# Shaping an antibody against bacterial glutaredoxin

The surface this antibody Fv covers on bacterial glutaredoxin is mostly helical, bordered by loop residues and rich in charged and polar side chains. All structures and binding effects described here are computed predictions rather than measurements.

Target sequence: MSQALELYIMPGCPFCRKVLSYMERQGIEIPLRDITANPSDRSTLQNVGGKVQVPCLFIDGKPLYESDDIIAYLKAHA

Starting design: VH: EVQLVESGGGLVQPGGSLRLSCAASGFTVSDYLMHWVRQAPGKGLEWVSAIDPLRGKTYYADSVKGRFTISRDNSKNTLYLQMNSLRAEDTAVYYCARDESYPNSLGDFIGVWGQGTLVTVSS VL: DIQMTQSPSSLSASVGDRVTITCQASQDIFNFLNWYQQKPGKAPKLLIYDATSLETGVPSRFSGSGSGTDFTFTISSLQPEDIATYYCQQSFKLPDTFGQGTKVEIK

Predicted complex (target, then binder):
């Protein structure tokens, strides 16, 4: 079964750009949730993720923080 | 063993065309970010083009946009570079290259290079 | 595009000397910086990835340091077989750009 992936980001975040650049070079497409454009996405990040911190990759609804851990996950599972 | 073997280089007049081939063995071309990198005689390395593994999106250096086309044929496990409207400044050794990703690596790097094929564009 | 400025363009050193090459990126590339060795008539060979990680089989006299925009490549004790041109390359964002190269020669 494929996993449901969503990436929570905000504009101007250097570590978000780090993850997004990796995705672009590999052709990985994951739905993006911009927490500054959509207050409900910020609320989901806080309530389900546990903290308002970006980038955050949700994997089947479970949060994975830290850009380096996210990139490592994508290398292993994308 | 993993190998890349380029072919199709040669002498061509300005305005001409060539197609370079890169036969891959030991891995599946469409599983990797693949590159063409060139080197003019006595000069440094210049990135030319890439094709990504998941979507097949193509990328080009500004110096070759509109003239060169990267592609792959998965049934032949081969990467191509179609070069049109060739100019003297396109004279170079052209390398086919495979991008690598190790489990503990944060970024990618080029770990497999072919031997190169020479393209000479001269009147 | 991310510009990579490599310095010096060439250098001459004696066997046993410490050799240092620098590379500067035009924007933050974190640690996505690789170093390649190219001997005359050969394809490039990866030495260092992620700015500091030594590729398997590469002698320990080679090392890399830095992050962000400023990177350094060092040969702790130059050997005759190290005659080559060395390139930095960023792998943060396509197009992957190379420095112009540093030719290393023995005096």
């Amino acid at each position: 079964m494929s996993q449901a992936l969503e990436l929570y980001i905000m504009p101007g975040c250097p570590f978000c750009r780090k993850v997004l650049s990796y995705m672009e070079r590999q052709g990985i497409e994951i739905p993006l949730r911009d927490i500054t454009a959509n207050p409900s996405d910020r609320s989901t990040l806080q309530n389900v993720g546990g903290k308002v911190q970006v980038p955050c990759l949700f994997i089947d609804g479970k949060p994975l923080y830290e850009s380096d851990d996210i990139i490592a996950y994508l290398k292993a599972h994308a | 063993e993993v190998q890349l073997v380029e072919s199709g280089g040669g002498l061509v007049q300005p305005g001409g065309s060539l197609r370079l081939s890169c036969a891959a063995s030991g891995f599946t071309v469409s599983d990797y970010l693949m590159h063409w990198v060139r080197q003019a005689p006595g000069k440094g390395l210049e990135w030319v083009s890439a094709i990504d593994p998941l979507r097949g999106k193509t990328y080009y250096a500004d110096s070759v946009k509109g003239r060169f086309t990267i592609s792959r044929d998965n049934s032949k496990n081969t990467l191509y570079l179609q070069m049109n409207s060739l100019r003297a400044e396109d004279t170079a050794v052209y390398y086919c290259a495979r991008d690598e990703s190790y489990p503990n690596s944060l970024g990618d790097f080029i770990g497999v290079w072919g031997q190169g094929t020479l393209v000479t564009v001269s009147s | 595009d991310i510009q990579m400025t490599q310095s010096p363009s060439s250098l001459s050193a004696s066997v046993g000397d410490r050799v240092t090459i620098t590379c500067q990126a035009s924007q933050d590339i974190f640690n996505f910086l690789n170093w390649y060795q190219q001997k005359p008539g050969k394809a490039p060979k990866l030495l260092i990835y992620d700015a500091t990680s030594l590729e398997t089989g590469v002698p320990s006299r080679f090392s890399g340091s830095g992050s962000g925009t400023d990177f350094t490549f060092t040969i702790s004790s130059l050997q005759p077989e190290d005659i080559a041109t060395y390139y930095c390359q960023q792998s943060f964002k396509l197009p992957d750009t190379f420095g112009q190269g540093t030719k290393v020669e023995i005096k």

Numbering runs sequentially along each chain, without an antibody numbering scheme. Binder residues are marked heavy or light, and all others belong to the target. Each step is compared with the running best, which changes only when predicted binding improves.

## Around target R25, the adjoining loop and K75

Q: I only have budget for variants that improve binding. Does heavy L54I qualify?

A: It doesn't; predicted binding is flat. In CDR-H2, leucine and isoleucine both rest against target G27 and I28, so these similarly sized hydrophobic side chains seem interchangeable here.

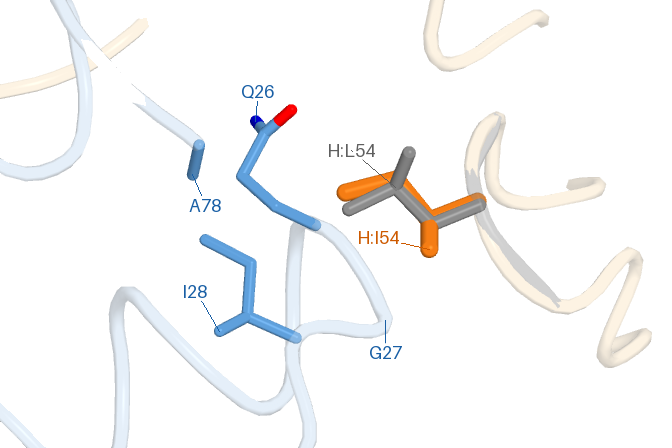
Heavy L54I beside target Q26, G27, I28 and A78, with the old side chain gray, the new one orange and target residues blue. Only one of the repeated predictions is pictured each time, with dashes for its possible hydrogen bonds; the text follows the consensus of the predictions, so the two can differ.

Q: Would light S91T be a step backward for this binder?

A: Yes, predicted binding worsens greatly. The CDR-L3 serine only grazes target R25, and the threonine variant cannot be placed reliably. An extra methyl group may crowd the site, but there are no contacts to confirm that.

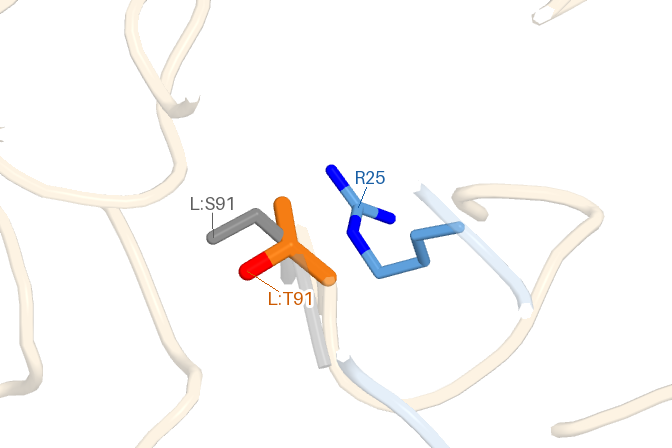
Light S91T beside target R25.

Q: Tell me plainly, does heavy S101T help or harm binding?

A: Neither, really, in the prediction. This CDR-H3 position still leans on target K75, and both the threonine and the heavy Y102 backbone gain hydrogen bonds to it. Losses elsewhere, including heavy D108's salt bridge to K75, may cancel those gains.

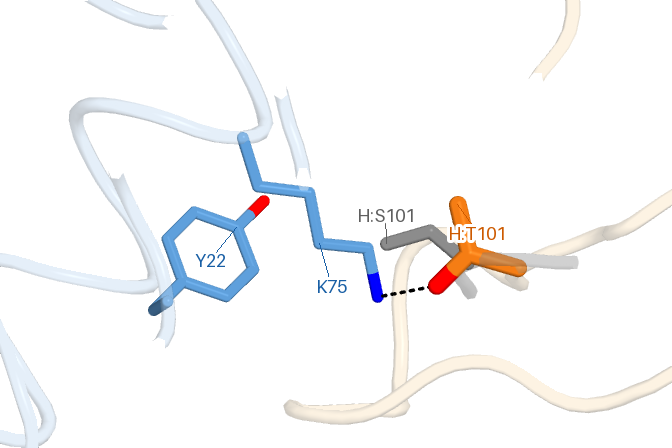
Heavy S101T with target Y22 and K75.

Q: If the running best acquires heavy P53R and heavy L54I, which direction would binding move?

A: Upward by a large predicted margin, and both substitutions are carried forward. Where proline lay against target Q26, arginine hydrogen bonds to it and reaches the backbone of A78. Heavy I54 keeps the G27 and I28 contacts, while heavy S101 gains bonds to Y22 and Q26. Since heavy L54I alone was neutral, the long, hydrogen-donating arginine is the likelier cause.

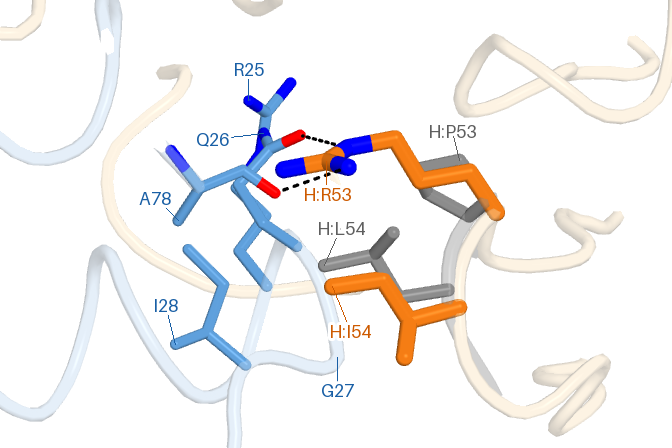
Heavy P53R and L54I with target R25 through I28 and A78.

Q: On a budget reserved for improvements, does heavy S101T qualify in this background?

A: It doesn't; modelled binding goes down. The serine now hydrogen bonds to target R25 and Q26, and through its backbone to Y22. Threonine trades all that for contact with K75. A previously neutral substitution seems to become costly once serine has a polar network to lose.

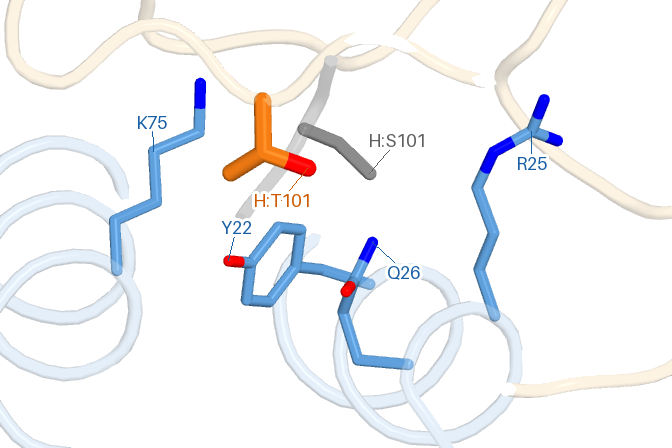
Heavy S101T with target Y22, R25, Q26 and K75.

## The helix at target S21 and the loop at G27

Q: Would heavy I54L, heavy N104I and light F92W together be a step backward?

A: Yes, a large one for predicted binding. Light F92, in CDR-L3, lies across target R17, K18 and S21. Heavy I54 covers G27 and I28, and heavy N104 merely brushes K75 and A76. The variant has no dependable modelled placement, so although tryptophan may be too bulky, no single substitution can be blamed.

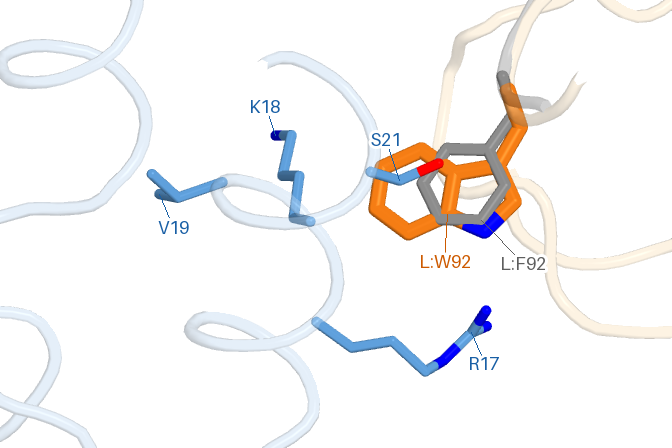
Light F92W, with the variant laid onto the earlier design's pose, near target R17, K18, V19 and S21.

Q: Plainly, does heavy I54S with light F92Q help or harm?

A: It harms predicted binding severely. The serine loses steady contact with target G27 and I28. The glutamine hydrogen bonds to S21 but gives up phenylalanine's packing along the helix. Both substitutions remove hydrophobic surface, a plausible cause, though their shares cannot be separated.

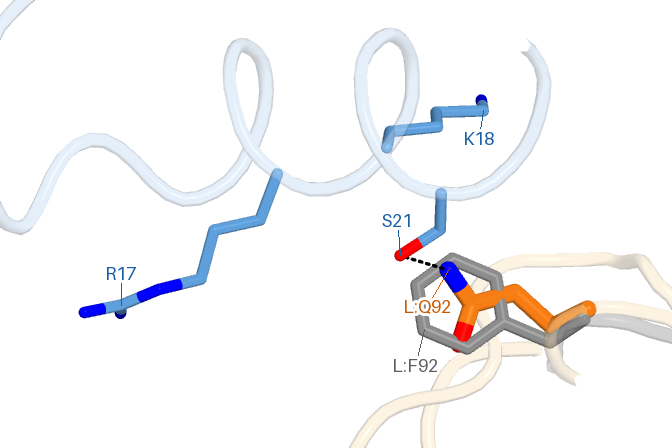
Light F92Q with target R17, K18 and S21.

## The heavy loops between target R25 and K75

Q: Suppose the running best acquires heavy D52L. Which way would binding move?

A: Upward, the prediction says, and this becomes the running best. The CDR-H2 aspartate hardly engages target R25, Q26 or G27, whereas leucine settles against R25. Heavy R55 gains a hydrogen bond to the G27 backbone, although heavy R53 loses its bond to Q26. Arginine has a hydrocarbon stem, which may explain why a nonpolar neighbour suits it.

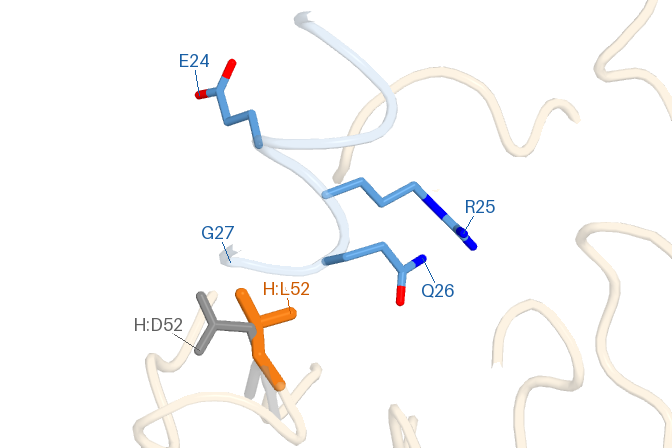
Heavy D52L with target E24 through G27.

Q: If I can only afford gains in binding, does heavy L33F qualify?

A: It doesn't; computed binding falls. Both side chains meet target R25 from CDR-H1. With phenylalanine, however, heavy L52 shifts from R25 to Q26, heavy R53 loses its A78 bond and heavy I54 leaves G27. The larger ring appears to displace its neighbours.

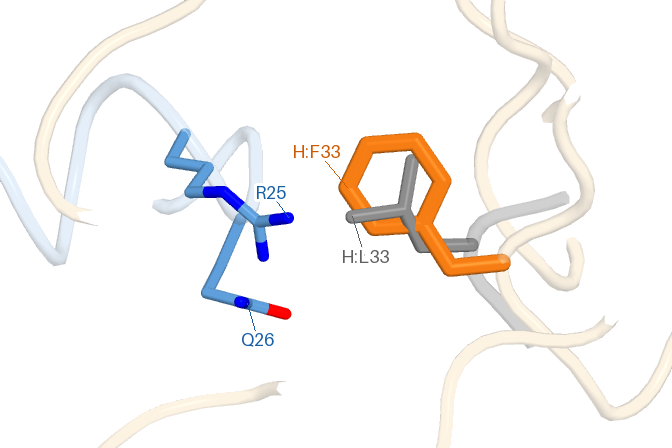
Heavy L33F with target R25 and Q26.

Q: Would heavy P103D set this binder back?

A: Yes, predicted binding worsens sharply. The CDR-H3 proline only skims target K75, and aspartate makes no lasting contact. Yet heavy Y102 comes away from K75 and A78, and heavy S101 loses its Y22 bond. Proline's rigid ring probably holds the loop in shape for those neighbours.

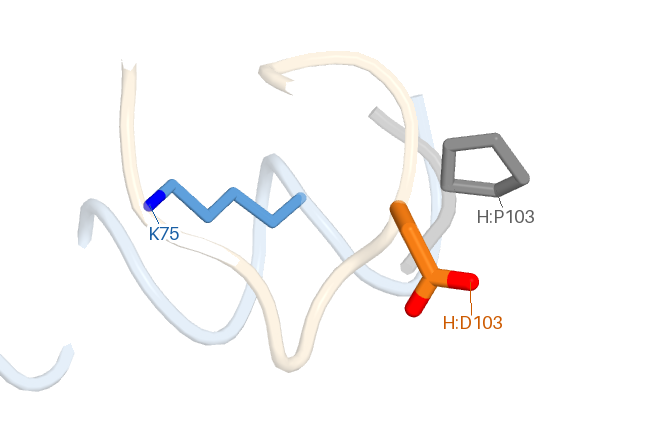
Heavy P103D near target K75.

Q: Tell me plainly, do heavy R53P, I54L and P103D together help or harm?

A: They do great harm to modelled binding. Heavy P53 touches target Q26 instead of bonding to A78, heavy L54 slips off G27 and I28, and heavy D103 stays marginal at K75. Heavy P103D was very damaging alone, so this step says little about the two reversions.

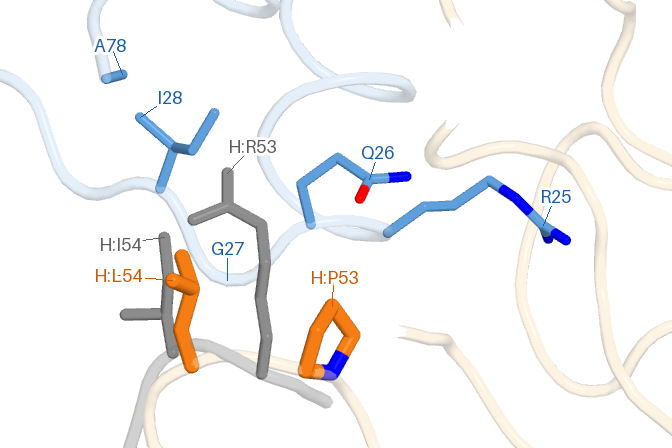
Heavy R53P and I54L with target R25 through I28 and A78.

Q: Were the running best to acquire heavy L52N and heavy S101W, where would binding go?

A: Downward, by the prediction. Asparagine exchanges leucine's packing against target R25 for contact with Q26 and a bond to the E24 backbone. Tryptophan lies against K75 without serine's bonds to Y22 and Q26, and heavy Y102 loses its packing. Either substitution could be responsible.

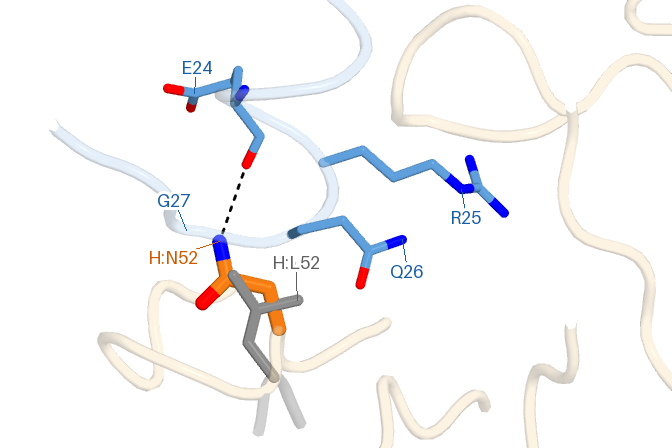
Heavy L52N with target E24 through G27.

Q: My budget covers only improvements. Does heavy R55M with heavy G107T qualify?

A: It doesn't; binding is expected to drop. Heavy R55 forms a salt bridge with target E29 and bonds to the G27 backbone, while uncharged methionine finds no stable contact. Heavy position 107 scarcely reaches K75 either way. The lost arginine contacts offer an explanation, but replacing a flexible glycine could also matter.

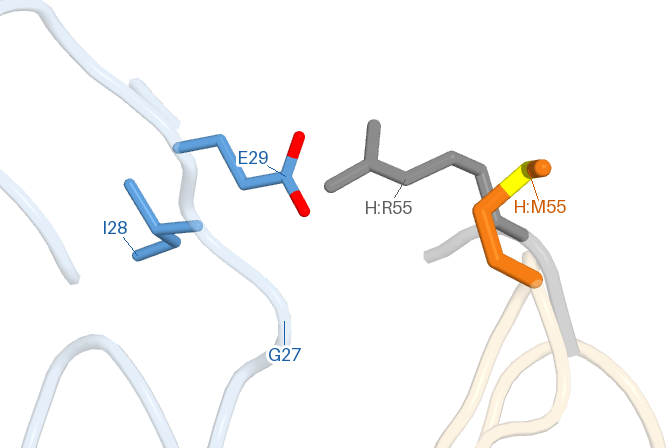
Heavy R55M with target G27, I28 and E29.

## Around target S21, Y22, Q26 and K75

Q: Would heavy S101W with light F92L be a step backward?

A: Yes, computed binding is far worse. Tryptophan again swaps the bonds to target Y22 and Q26 for contact with K75. Leucine only grazes S21, where phenylalanine covered K18 and S21, and light F30 loses F15. The grip of both chains seems to loosen, with neither substitution tested alone.

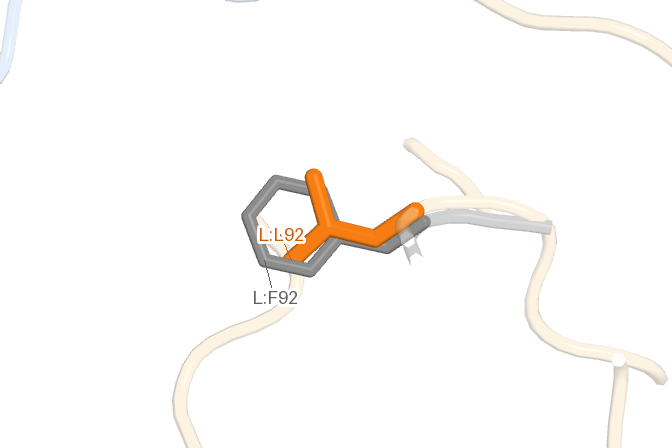
Light F92L, with the old binder laid onto the new pose.

Q: In plain terms, do heavy L33N, Y59S and D108H together help or harm?

A: They help predicted binding, and all three join the running best. Asparagine replaces leucine's contact with target R25 by a hydrogen bond to Q26. Histidine gives up aspartate's salt bridge to K75, bonding to Y22 and resting against Q26 instead. Tyrosine had hardly reached E24, and serine makes no steady contact. A better polar fit around Y22 and Q26 may explain the gain, but the credit belongs to the group.

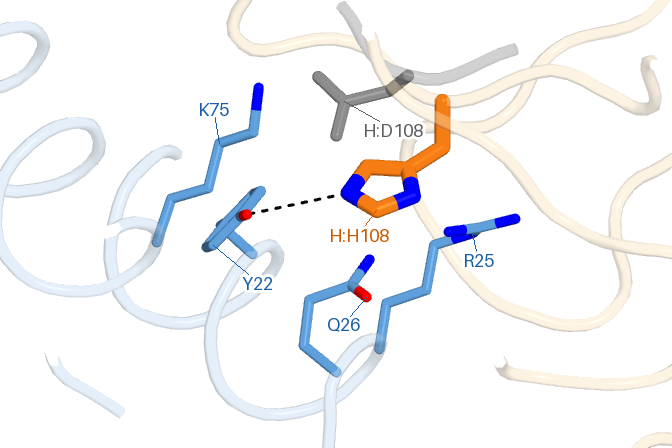
Heavy D108H with target Y22, R25, Q26 and K75.

Q: If the running best takes on heavy N33T, which direction would binding move?

A: Steeply downward, as modelled. Threonine loses asparagine's hydrogen bond to target Q26 and finds no replacement. The bonds from heavy S101 to K75 and light F92 to S21 also disappear. Polarity alone seems insufficient, perhaps because the branched threonine lacks the amide's reach.

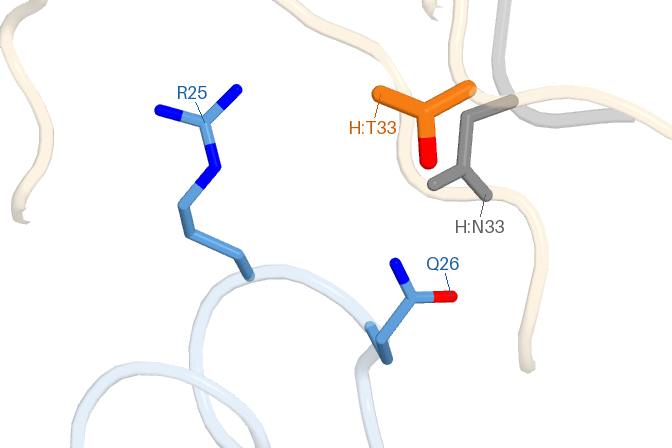
Heavy N33T with target R25 and Q26.

Q: With budget only for improved binding, does heavy Y102H qualify?

A: It doesn't; predicted binding stays about level. Both residues bond to target K75 through their backbone, which may explain the tolerance. Light F92 loses its bond to S21 and light K93 approaches the similarly charged R17, with no clear net cost.

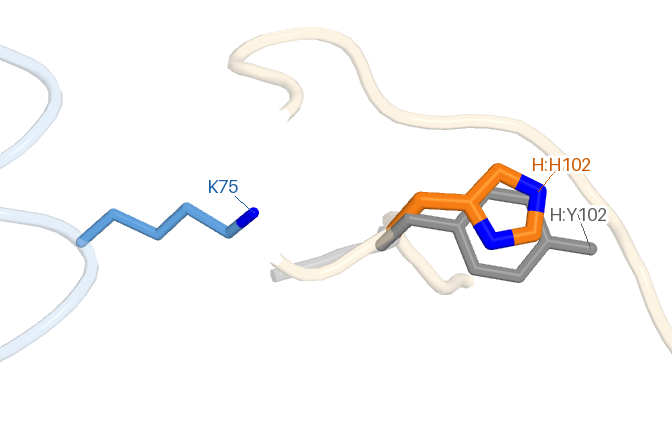
Heavy Y102H beside target K75.

## What this target wants from a binder

The overall best design carries heavy L33N, D52L, P53R, L54I, Y59S and D108H, with the light chain unchanged. Its interface is confidently modelled, and it is predicted to bind far better than the start.

Final sequence: VH: EVQLVESGGGLVQPGGSLRLSCAASGFTVSDYNMHWVRQAPGKGLEWVSAILRIRGKTSYADSVKGRFTISRDNSKNTLYLQMNSLRAEDTAVYYCARDESYPNSLGHFIGVWGQGTLVTVSS VL: DIQMTQSPSSLSASVGDRVTITCQASQDIFNFLNWYQQKPGKAPKLLIYDATSLETGVPSRFSGSGSGTDFTFTISSLQPEDIATYYCQQSFKLPDTFGQGTKVEIK

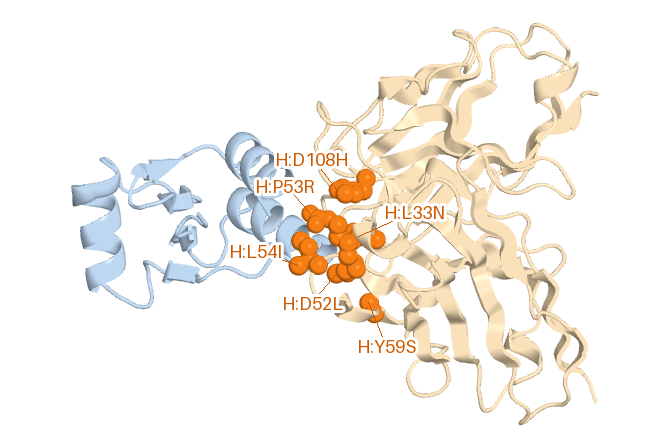
The whole final complex, with the target pale blue, the binder pale orange and side chains that differ from the start as orange spheres.

At the centre, the predictions favor surrounding target R25 with both charge and hydrophobic packing. Heavy D99 and light D96 supply salt bridges, while heavy L52 and light L94 lie against it, though only heavy position 52 was varied. Nearby, target Y22 and Q26 appear to suit well-placed polar partners, here heavy N33 and H108.

Along the target's loop residues, the favored pattern is arginine at heavy 53 reaching the A78 backbone, a hydrophobic residue at heavy 54 over G27, and arginine at heavy 55 beside E29. On the helices, light F30, F32 and F92 gather around K18, heavy L106 covers D68, I71 and A72, and heavy S101 joins the CDR-H3 backbone in bonding to K75.

The predictions argue against phenylalanine or threonine at heavy 33, threonine at light 91 and aspartate in place of heavy P103. Enlarging heavy S101 never helps, and every variant replacing light F92 fares much worse, although always alongside other substitutions. Residues with little direct contact deserve care too, since they may position the ones that carry the interface.